# A minibinder against a DUF4377 domain-containing protein from Spirosoma

## The starting design and its pose

The starting design was a 69-residue minibinder that lay against a loop-rich surface of a DUF4377 domain-containing protein from Spirosoma.

Starting design: WIEKRPYTFEEVLELLRRHGALADLEFRKIPNTYEARVRDREGRRYRVILYPFTDEDGEEKFNVAIIPQ

Target: MKSLIRFFAAPLLGLSMLCACQSQPSDATPSDKVALGFQKSARLASGLTVRVDSLTDSRCPTGVTCIWAGQAVAAVTISAGADAQTRRLVLEPGQANRRDSTTVLFDNVTYKVVLREVIPYPVGNERPEQRAIIQIARL

Here is the predicted structure of the unmutated complex.
């Protein structure tokens, strides 16, 4: 009596949980903010596409002594259809940032482009893959 | 007396040489991180790590970390 069978109900419960996970809507809502790695791009809620052309991080890692606090730098391309504009955005630790945002103009609409963060912040000698958190808002 | 600023690669080499260091720079995988193991004049060992970025003129510059071994 292998019992068959009530034990197959346990697999069905597992399948039900998988279905529930798959049927649970993920929060893929369009946003004005995105996290992008090197050479990745995304279309934002504004309809603009942003691409990270380069991403470098010279910020002093936590737990390390550096001669300078460093900076994170993202070169990005913002596009609307065939029109594209390139910008350089900089994050400086512990300072009021003046180069972390810029403006772009497409079809007489002005947008603000902001580099919110570069994650993860460096720790020790680890160099994990990083992403720039970029926000674009219509002004 | 080391100025708290980014350095060019050539400036890093001059800093290392001026402090009597013998350095072998090793390339690390992405992003281009440079690493050297050096000794000071008292024989103490350090790792020197360079964290690259590109300045507004397109020139590659580095932050410098010095890690005792």
């Amino acid at each position: 009596m292998k019992s068959l069978i009530r034990f197959f109900a346990a697999p069905l419960l597992g399948l039900s949980m998988l279905c529930a996970c798959q049927s649970q809507p993920s929060d893929a809502t369009p946003s004005d903010k995105v996290a992008l790695g090197f050479q990745k791009s995304a279309r934002l809620a504004s309809g603009l596409t942003v691409r990270v052309d380069s991403l470098t991080d010279s910020r002093c890692p936590t737990g390390v002594t550096c001669i300078w606090a460093g900076q994170a730098v993202a070169a990005v391309t913002i596009s609307a259809g065939a029109d594209a504009q390139t910008r350089r955005l900089v994050l400086e630790p512990g300072q009021a940032n003046r180069r972390d945002s810029t403006t772009v103009l497409f079809d007489n609409v002005t947008y603000k482009v902001v580099l919110r963060e570069v994650i993860p912040y460096p720790v020790g000698n680890e160099r994990p893959e990083q992403r720039a958190i970029i926000q674009i808002a219509r002004l | 007396w080391i100025e708290k600023r980014p350095y060019t690669f050539e400036e890093v080499l001059e800093l290392l040489r001026r402090h009597g260091a013998l350095a072998d720079l090793e390339f690390r995988k992405i992003p281009n991180t440079y690493e050297a193991r050096v000794r000071d004049r008292e024989g103490r060992r350090y790792r020197v790590i360079l964290y690259p970025f590109t300045d507004e003129d397109g020139e590659e510059k580095f932050n410098v970390a010095i890690i005792p071994q």

All structures and binding outcomes described here were predicted computationally, and none was measured in an experiment.

The binder's fourth strand ran alongside a target loop, with backbone hydrogen bonds joining binder V64 to target I67 and binder I66 to target T65. On the same strand, N63 hydrogen-bonded to the backbone of target S58 and W68. The binder's N-terminal loop set I2, K4 and Y7 against target I67, and P6 against target W68. From the third strand, Y51 met target S58, P61 and R127, while F53 met target S58, W68 and Q71. Nearby, binder E56 formed salt bridges with target R88 and R99.

Each mutant was built on, and compared with, the best design up to that point, called the parent. All mutations were in the binder.

## Around target I67 and R127

The double mutant I2P and K4P outperformed the starting design in silico. Within the N-terminal loop, P2 kept the contact with target I67, whereas P4 only grazed target I67 and W68. Binder W1 now rested on target T65 and I67, and binder T33 reached target R127. Proline restricts the backbone and may have steadied the loop, although the two mutations could not be assessed separately. Both were carried forward.

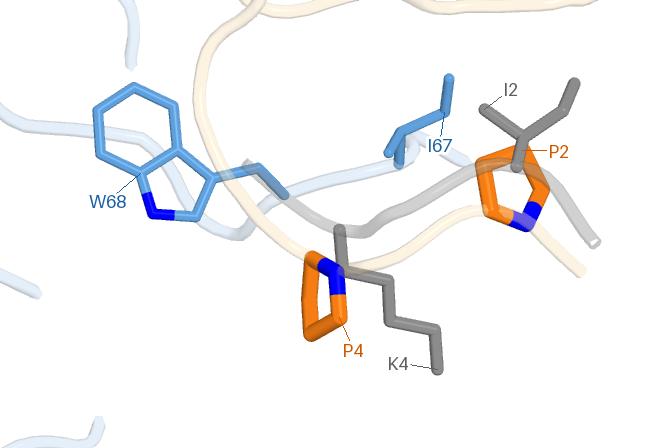
I2P and K4P are shown beside target I67 and W68, with old side chains in gray, new ones in orange and target residues in blue. Dashes in these pictures mark polar contacts in a single prediction; a bond that most other predictions lack is treated as absent in the text.

N32A made the design less likely to bind, by the model. This loop position touched target R127 as either asparagine or alanine, but binder W1 lost its contact with target T65. The local contacts offered no clear explanation.

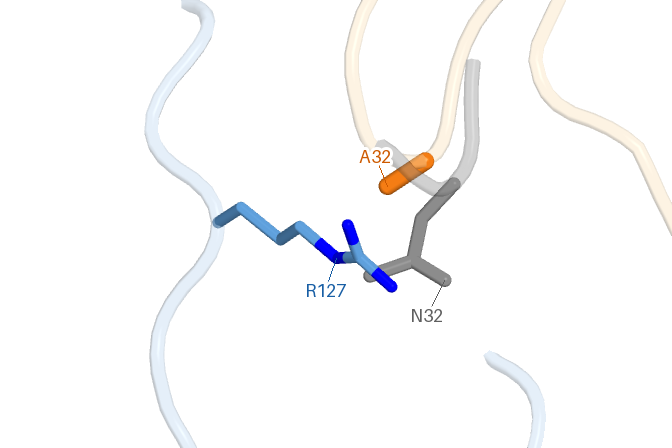
N32A is shown next to target R127.

Combining N32A with V64I also underperformed the parent in silico. On the fourth strand, isoleucine preserved valine's backbone hydrogen bond and packing with target I67, so the extra carbon found no new partner. A32 still met target R127, but binder W1, T33 and I67 lost touch with target T65, R127 and V64, respectively. The parent was retained.

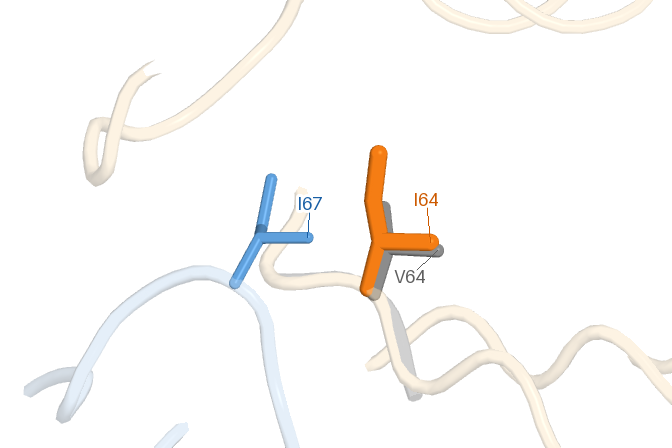
The binder's V64I mutation is shown with target I67.

Y51N was expected to reduce affinity greatly. The tyrosine had extended from the third strand across target S58, P61 and R127, and with asparagine there the binder could not be placed with confidence. A short polar amide probably could not replace the broad surface that an aromatic ring offers to a proline.

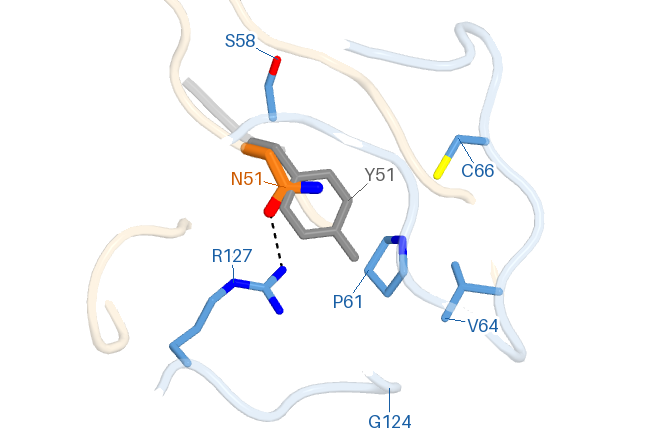
Y51N is shown among target S58, P61, V64, C66, G124 and R127.

With P31K, the model judged the design more likely to bind. The loop proline had only brushed target R127, and the lysine had no consistent target partner, so direct contacts did not explain the gain. Removing the proline may have let the loop settle differently. This mutant, carrying I2P, K4P and P31K, became the parent.

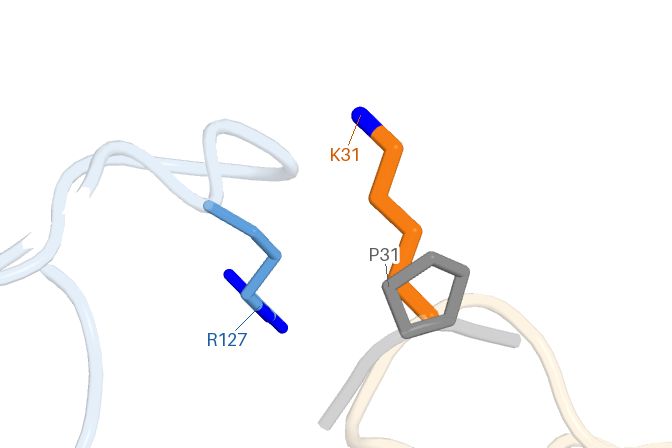
P31K is shown near target R127.

## The surface spanning target P61, W68 and R88

R5M and T54E together underperformed the new parent by a wide margin in silico. Loop position 5 remained at the fringe of target I67 and W68, and strand position 54 kept its backbone hydrogen bond to target R88. Binder P2 no longer rested on target I67, but this small change hardly accounted for so large a decline.

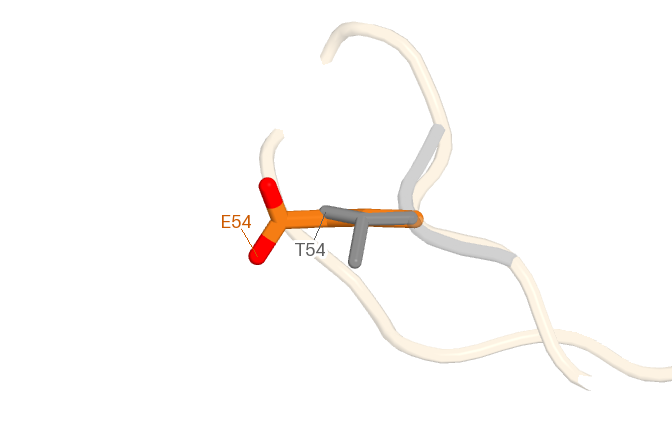
T54E is shown with no target residue close enough to be drawn.

The mutant carrying P6V and Y51G was far less likely to bind, by the model. In the parent, P6 had lain against target W68 and Y51 had covered the patch around target P61; the mutant had no reliable pose. Glycine removes the side chain entirely and tends to destabilize strands. The result agreed with Y51N, although P6V may also have contributed.

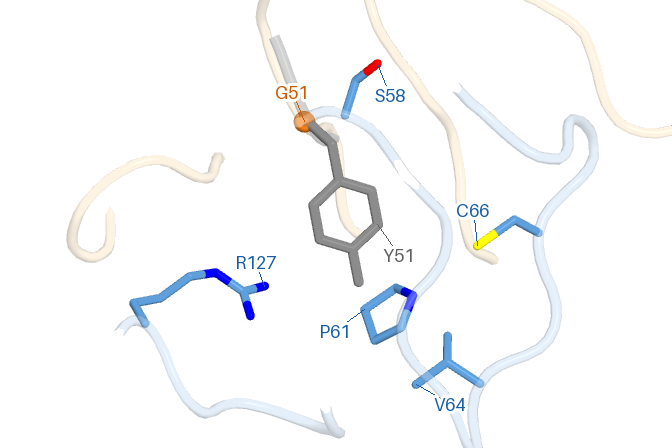
Y51G is shown with the mutant laid onto the parent's pose, near target S58, P61, V64, C66 and R127.

A large reduction in affinity was expected from Y51K with F53H. The two aromatic residues of the third strand had together covered target S58, P61, W68, Q71 and R127, and without them the binder's placement became uncertain. A flexible, charged lysine and a smaller, more polar histidine plausibly suited the proline and tryptophan surfaces poorly, but their individual effects were unresolved.

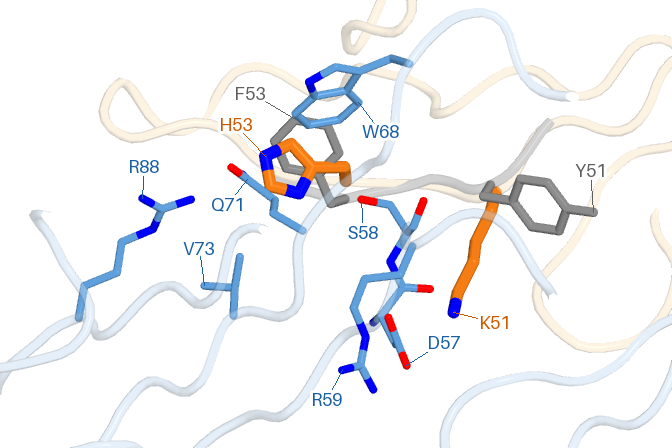
Y51K and F53H are shown with the mutant laid onto the parent's pose, near target residues including S58, W68, Q71 and R88.

N63A alone severely underperformed the parent in silico. The fourth-strand asparagine had hydrogen-bonded to the backbone of target S58 and W68 while also leaning on the tryptophan. With alanine, no dependable arrangement of the complex emerged. An amide can both donate and accept hydrogen bonds, and here it probably fastened the binder to two points of the target loop, which a methyl group cannot do.

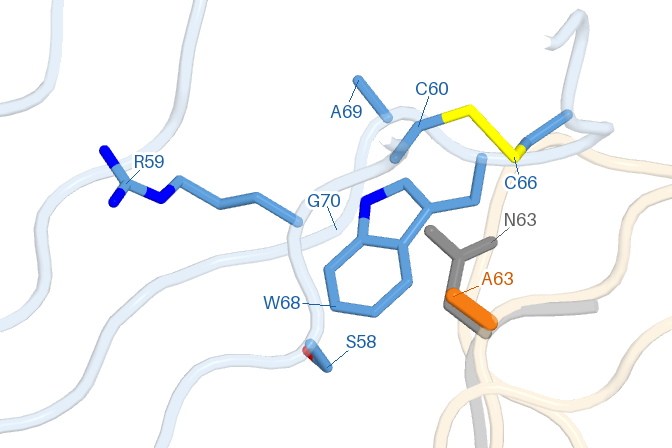
N63A is shown beside target residues including S58, C60, C66 and W68.

By the model, P6K left the design much less likely to bind. The proline had sat against target W68, and the lysine mutant could not be docked confidently. Proline rings pack well on aromatic faces and also stiffen the chain, so either property may have mattered. This single mutation showed that position 6 was sensitive even with Y51 intact.

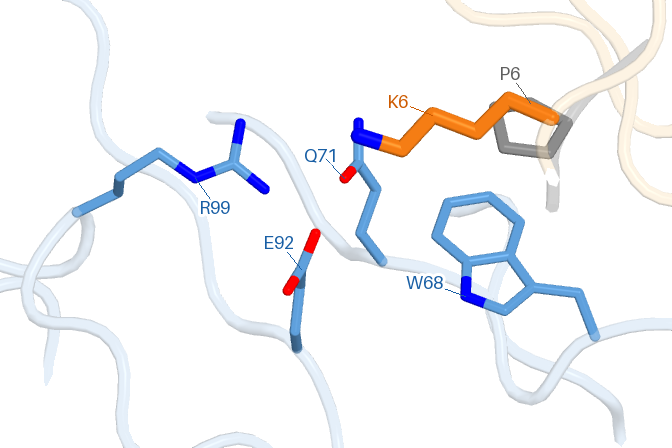
P6K is shown with target W68, Q71, E92 and R99.

L15F combined with Y51H was expected to reduce affinity sharply. In the first helix, the leucine's glancing contact with target I67 disappeared on changing to phenylalanine. Histidine at position 51 still reached target P61 but no longer met target S58 or R127. The smaller, more polar ring seemed only a partial substitute for tyrosine, although this mutant alone could not separate the two effects.

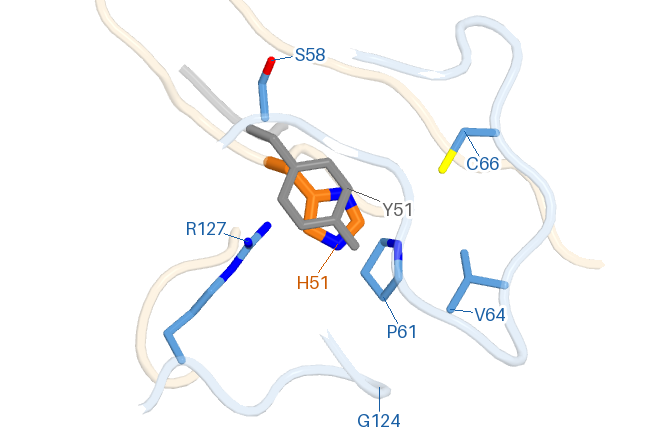
Y51H is shown among target S58, P61, V64, C66, G124 and R127.

## The paired strand and the flanking loops

The pair E56R and V64A underperformed heavily in silico. The loop glutamate had touched target R88 and formed a salt bridge with target R99; arginine lost that bridge and put a positive charge beside R88. A64 kept its backbone hydrogen bond and packing with target I67, while binder P2 lost its contact there. Binder P4, R5 and N63 made new contacts with target W68, which did not compensate. Charge repulsion was a plausible cause, though alanine's smaller size and weaker preference for strands may have added to it.

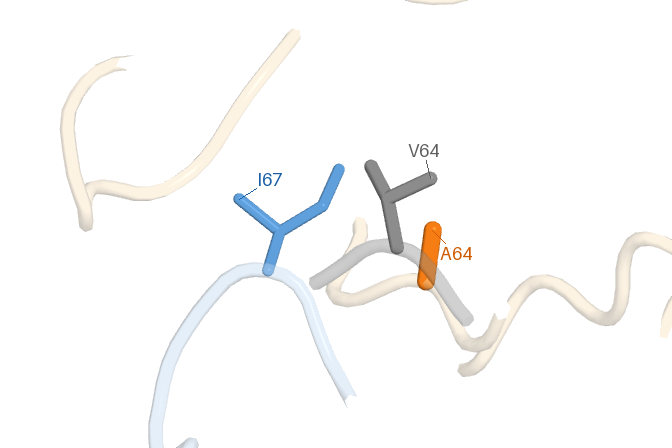
The binder's V64A mutation is shown against target I67.

With P4I and K31E, binding was far less likely according to the model. Both loop positions nevertheless gained contact: I4 settled on target W68, which the proline had only skimmed, and E31 lay against target R127, whereas the lysine had lacked a steady partner. The contacts did not explain the result, and showed that touching more of the target need not improve a prediction.

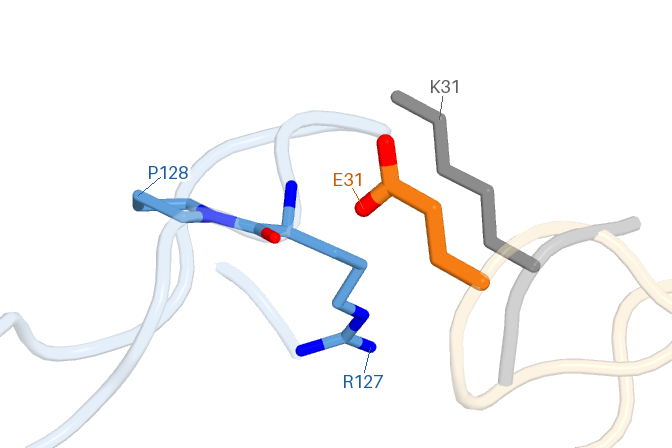
K31E is shown next to target R127 and P128.

R5Y with A65S performed about as well as the parent in silico. Y5 stayed peripheral, just reaching target W68. On the fourth strand, the alanine had lightly touched target V64, T65 and C66, and serine added a hydrogen bond to the T65 backbone. Binder N32 gained a backbone hydrogen bond with target N125, and binder F53 traded target W68 for D57. Binder P2 and I67 lost their contacts with target I67 and V64, respectively. Gains and losses may have cancelled, and neither mutation was kept.

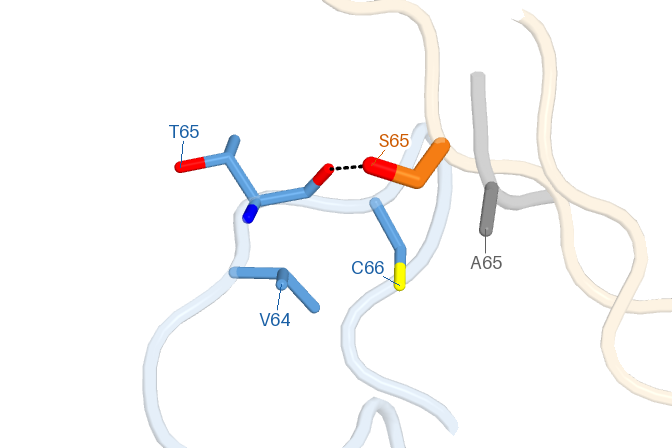
A65S is shown alongside target V64, T65 and C66.

P4M and E56H were together expected to reduce affinity substantially. Methionine, like proline, made only marginal contact with target I67 and W68. Histidine lost the salt bridge to target R99 and scarcely reached target R88. Elsewhere, binder F53 gained target V73 and binder P2 left target I67. Taken with E56R, this suggested that the target arginines favored an acidic partner, although neither mutation at position 56 was tested alone.

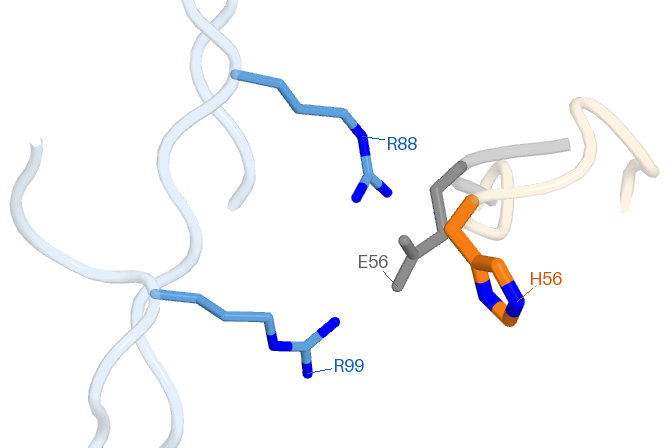
E56H is shown near target R88 and R99.

## The patch at target P61, V64 and C66 and its surroundings

The mutant with P4K and Y51F was about as likely to bind as the parent, by the model. The restored lysine lay on target W68. Lacking the tyrosine hydroxyl, F51 kept target P61 but exchanged the polar S58 and R127 for the nonpolar V64 and C66. Binder F53 shifted from target W68 to D57, and binder P2 and I67 parted from target I67 and V64, respectively. The hydroxyl thus appeared dispensable, but the parent remained unchanged.

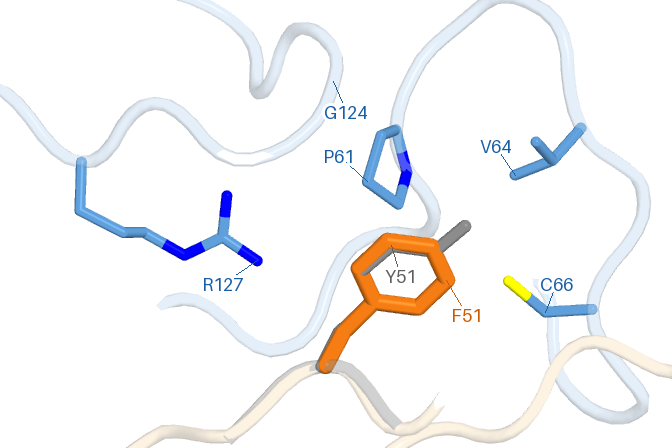
Y51F is shown with the parent laid onto the mutant's pose, near target P61, V64, C66, G124 and R127.

On its own, L15F underperformed the parent in silico. The helix position again lost its faint contact with target I67, and binder P2 also came away from that residue. The bulkier ring may have disturbed the binder's own packing. The decline was smaller than for L15F with Y51H, implying that the histidine had carried a cost of its own.

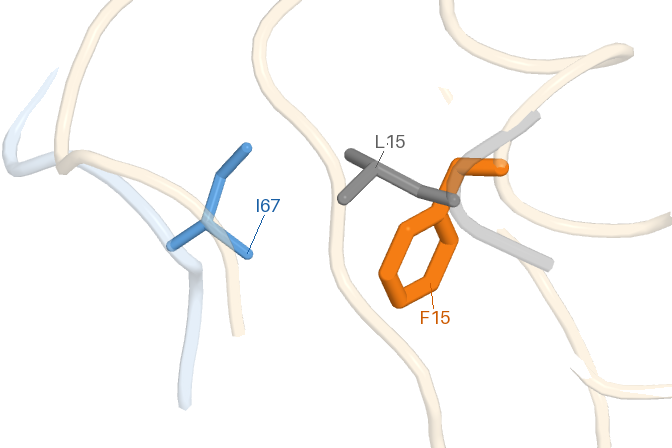
L15F is shown with target I67.

N32A together with Y51F was expected to enhance affinity. In this parent N32 had no stable target contact, whereas A32 formed a backbone-to-backbone hydrogen bond with target N125 and rested on target R127. F51 again occupied the nonpolar patch of target P61, V64 and C66. Binder P4 gained contact with target W68, while binder I67 lost target V64. N32A had been unfavorable alongside P31 and Y51, so its effect probably depended on context; perhaps K31 and F51 let the loop approach the target differently. Neither mutation was tested alone on this parent, and both were kept.

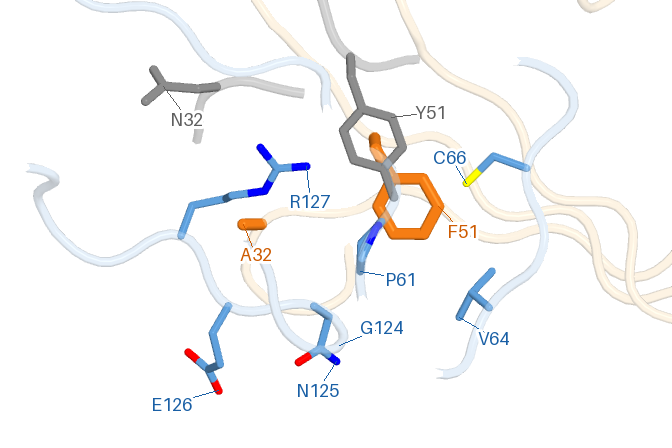
Y51F and N32A are shown with target residues including P61, V64, C66, N125, E126 and R127.

## The interface as a whole

The best design carried I2P, K4P, P31K, N32A and Y51F. It far outperformed the starting design in silico, and its interface was predicted with confidence. In this complex, binder K31 lay against target N125 and formed a salt bridge with target E126, while binder E56 paired with target R88.

Final design: WPEPRPYTFEEVLELLRRHGALADLEFRKIKATYEARVRDREGRRYRVILFPFTDEDGEEKFNVAIIPQ

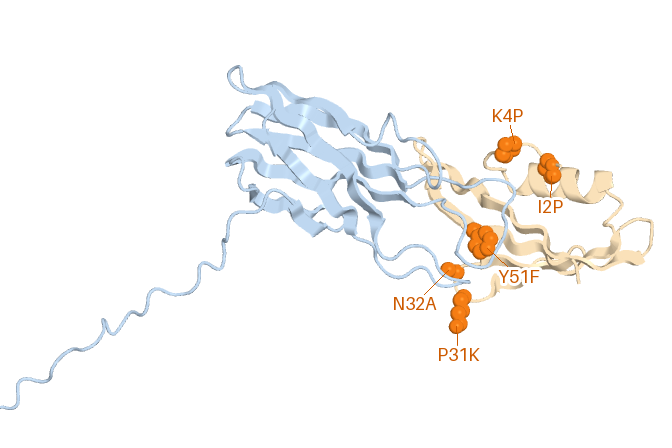
The whole final complex is shown with the target in pale blue, the binder in pale orange and the side chains that differ from the starting design as orange spheres.

The predictions favored a binder that paired its fourth strand with the target loop, through the backbones of binder V64 and target I67, and surrounded that pairing with well-fitted side chains. Single mutations gave the clearest support to three binder positions: asparagine at 63 to bond with the backbone of target S58 and W68, proline at 6 against target W68, and an aromatic residue at 51 over target P61, where tyrosine or phenylalanine served. Paired mutations gave weaker support to phenylalanine at 53 and an acidic residue at 56, facing the target arginines. At the edges, the model preferred the proline pair at 2 and 4 and lysine at 31, and favored alanine at 32 only in the company of K31 and F51.

The predictions argued against small, polar or charged residues at binder position 51, loss of the amide at 63, lysine at 6 and phenylalanine at 15, and, less certainly, against removing or reversing the negative charge at 56.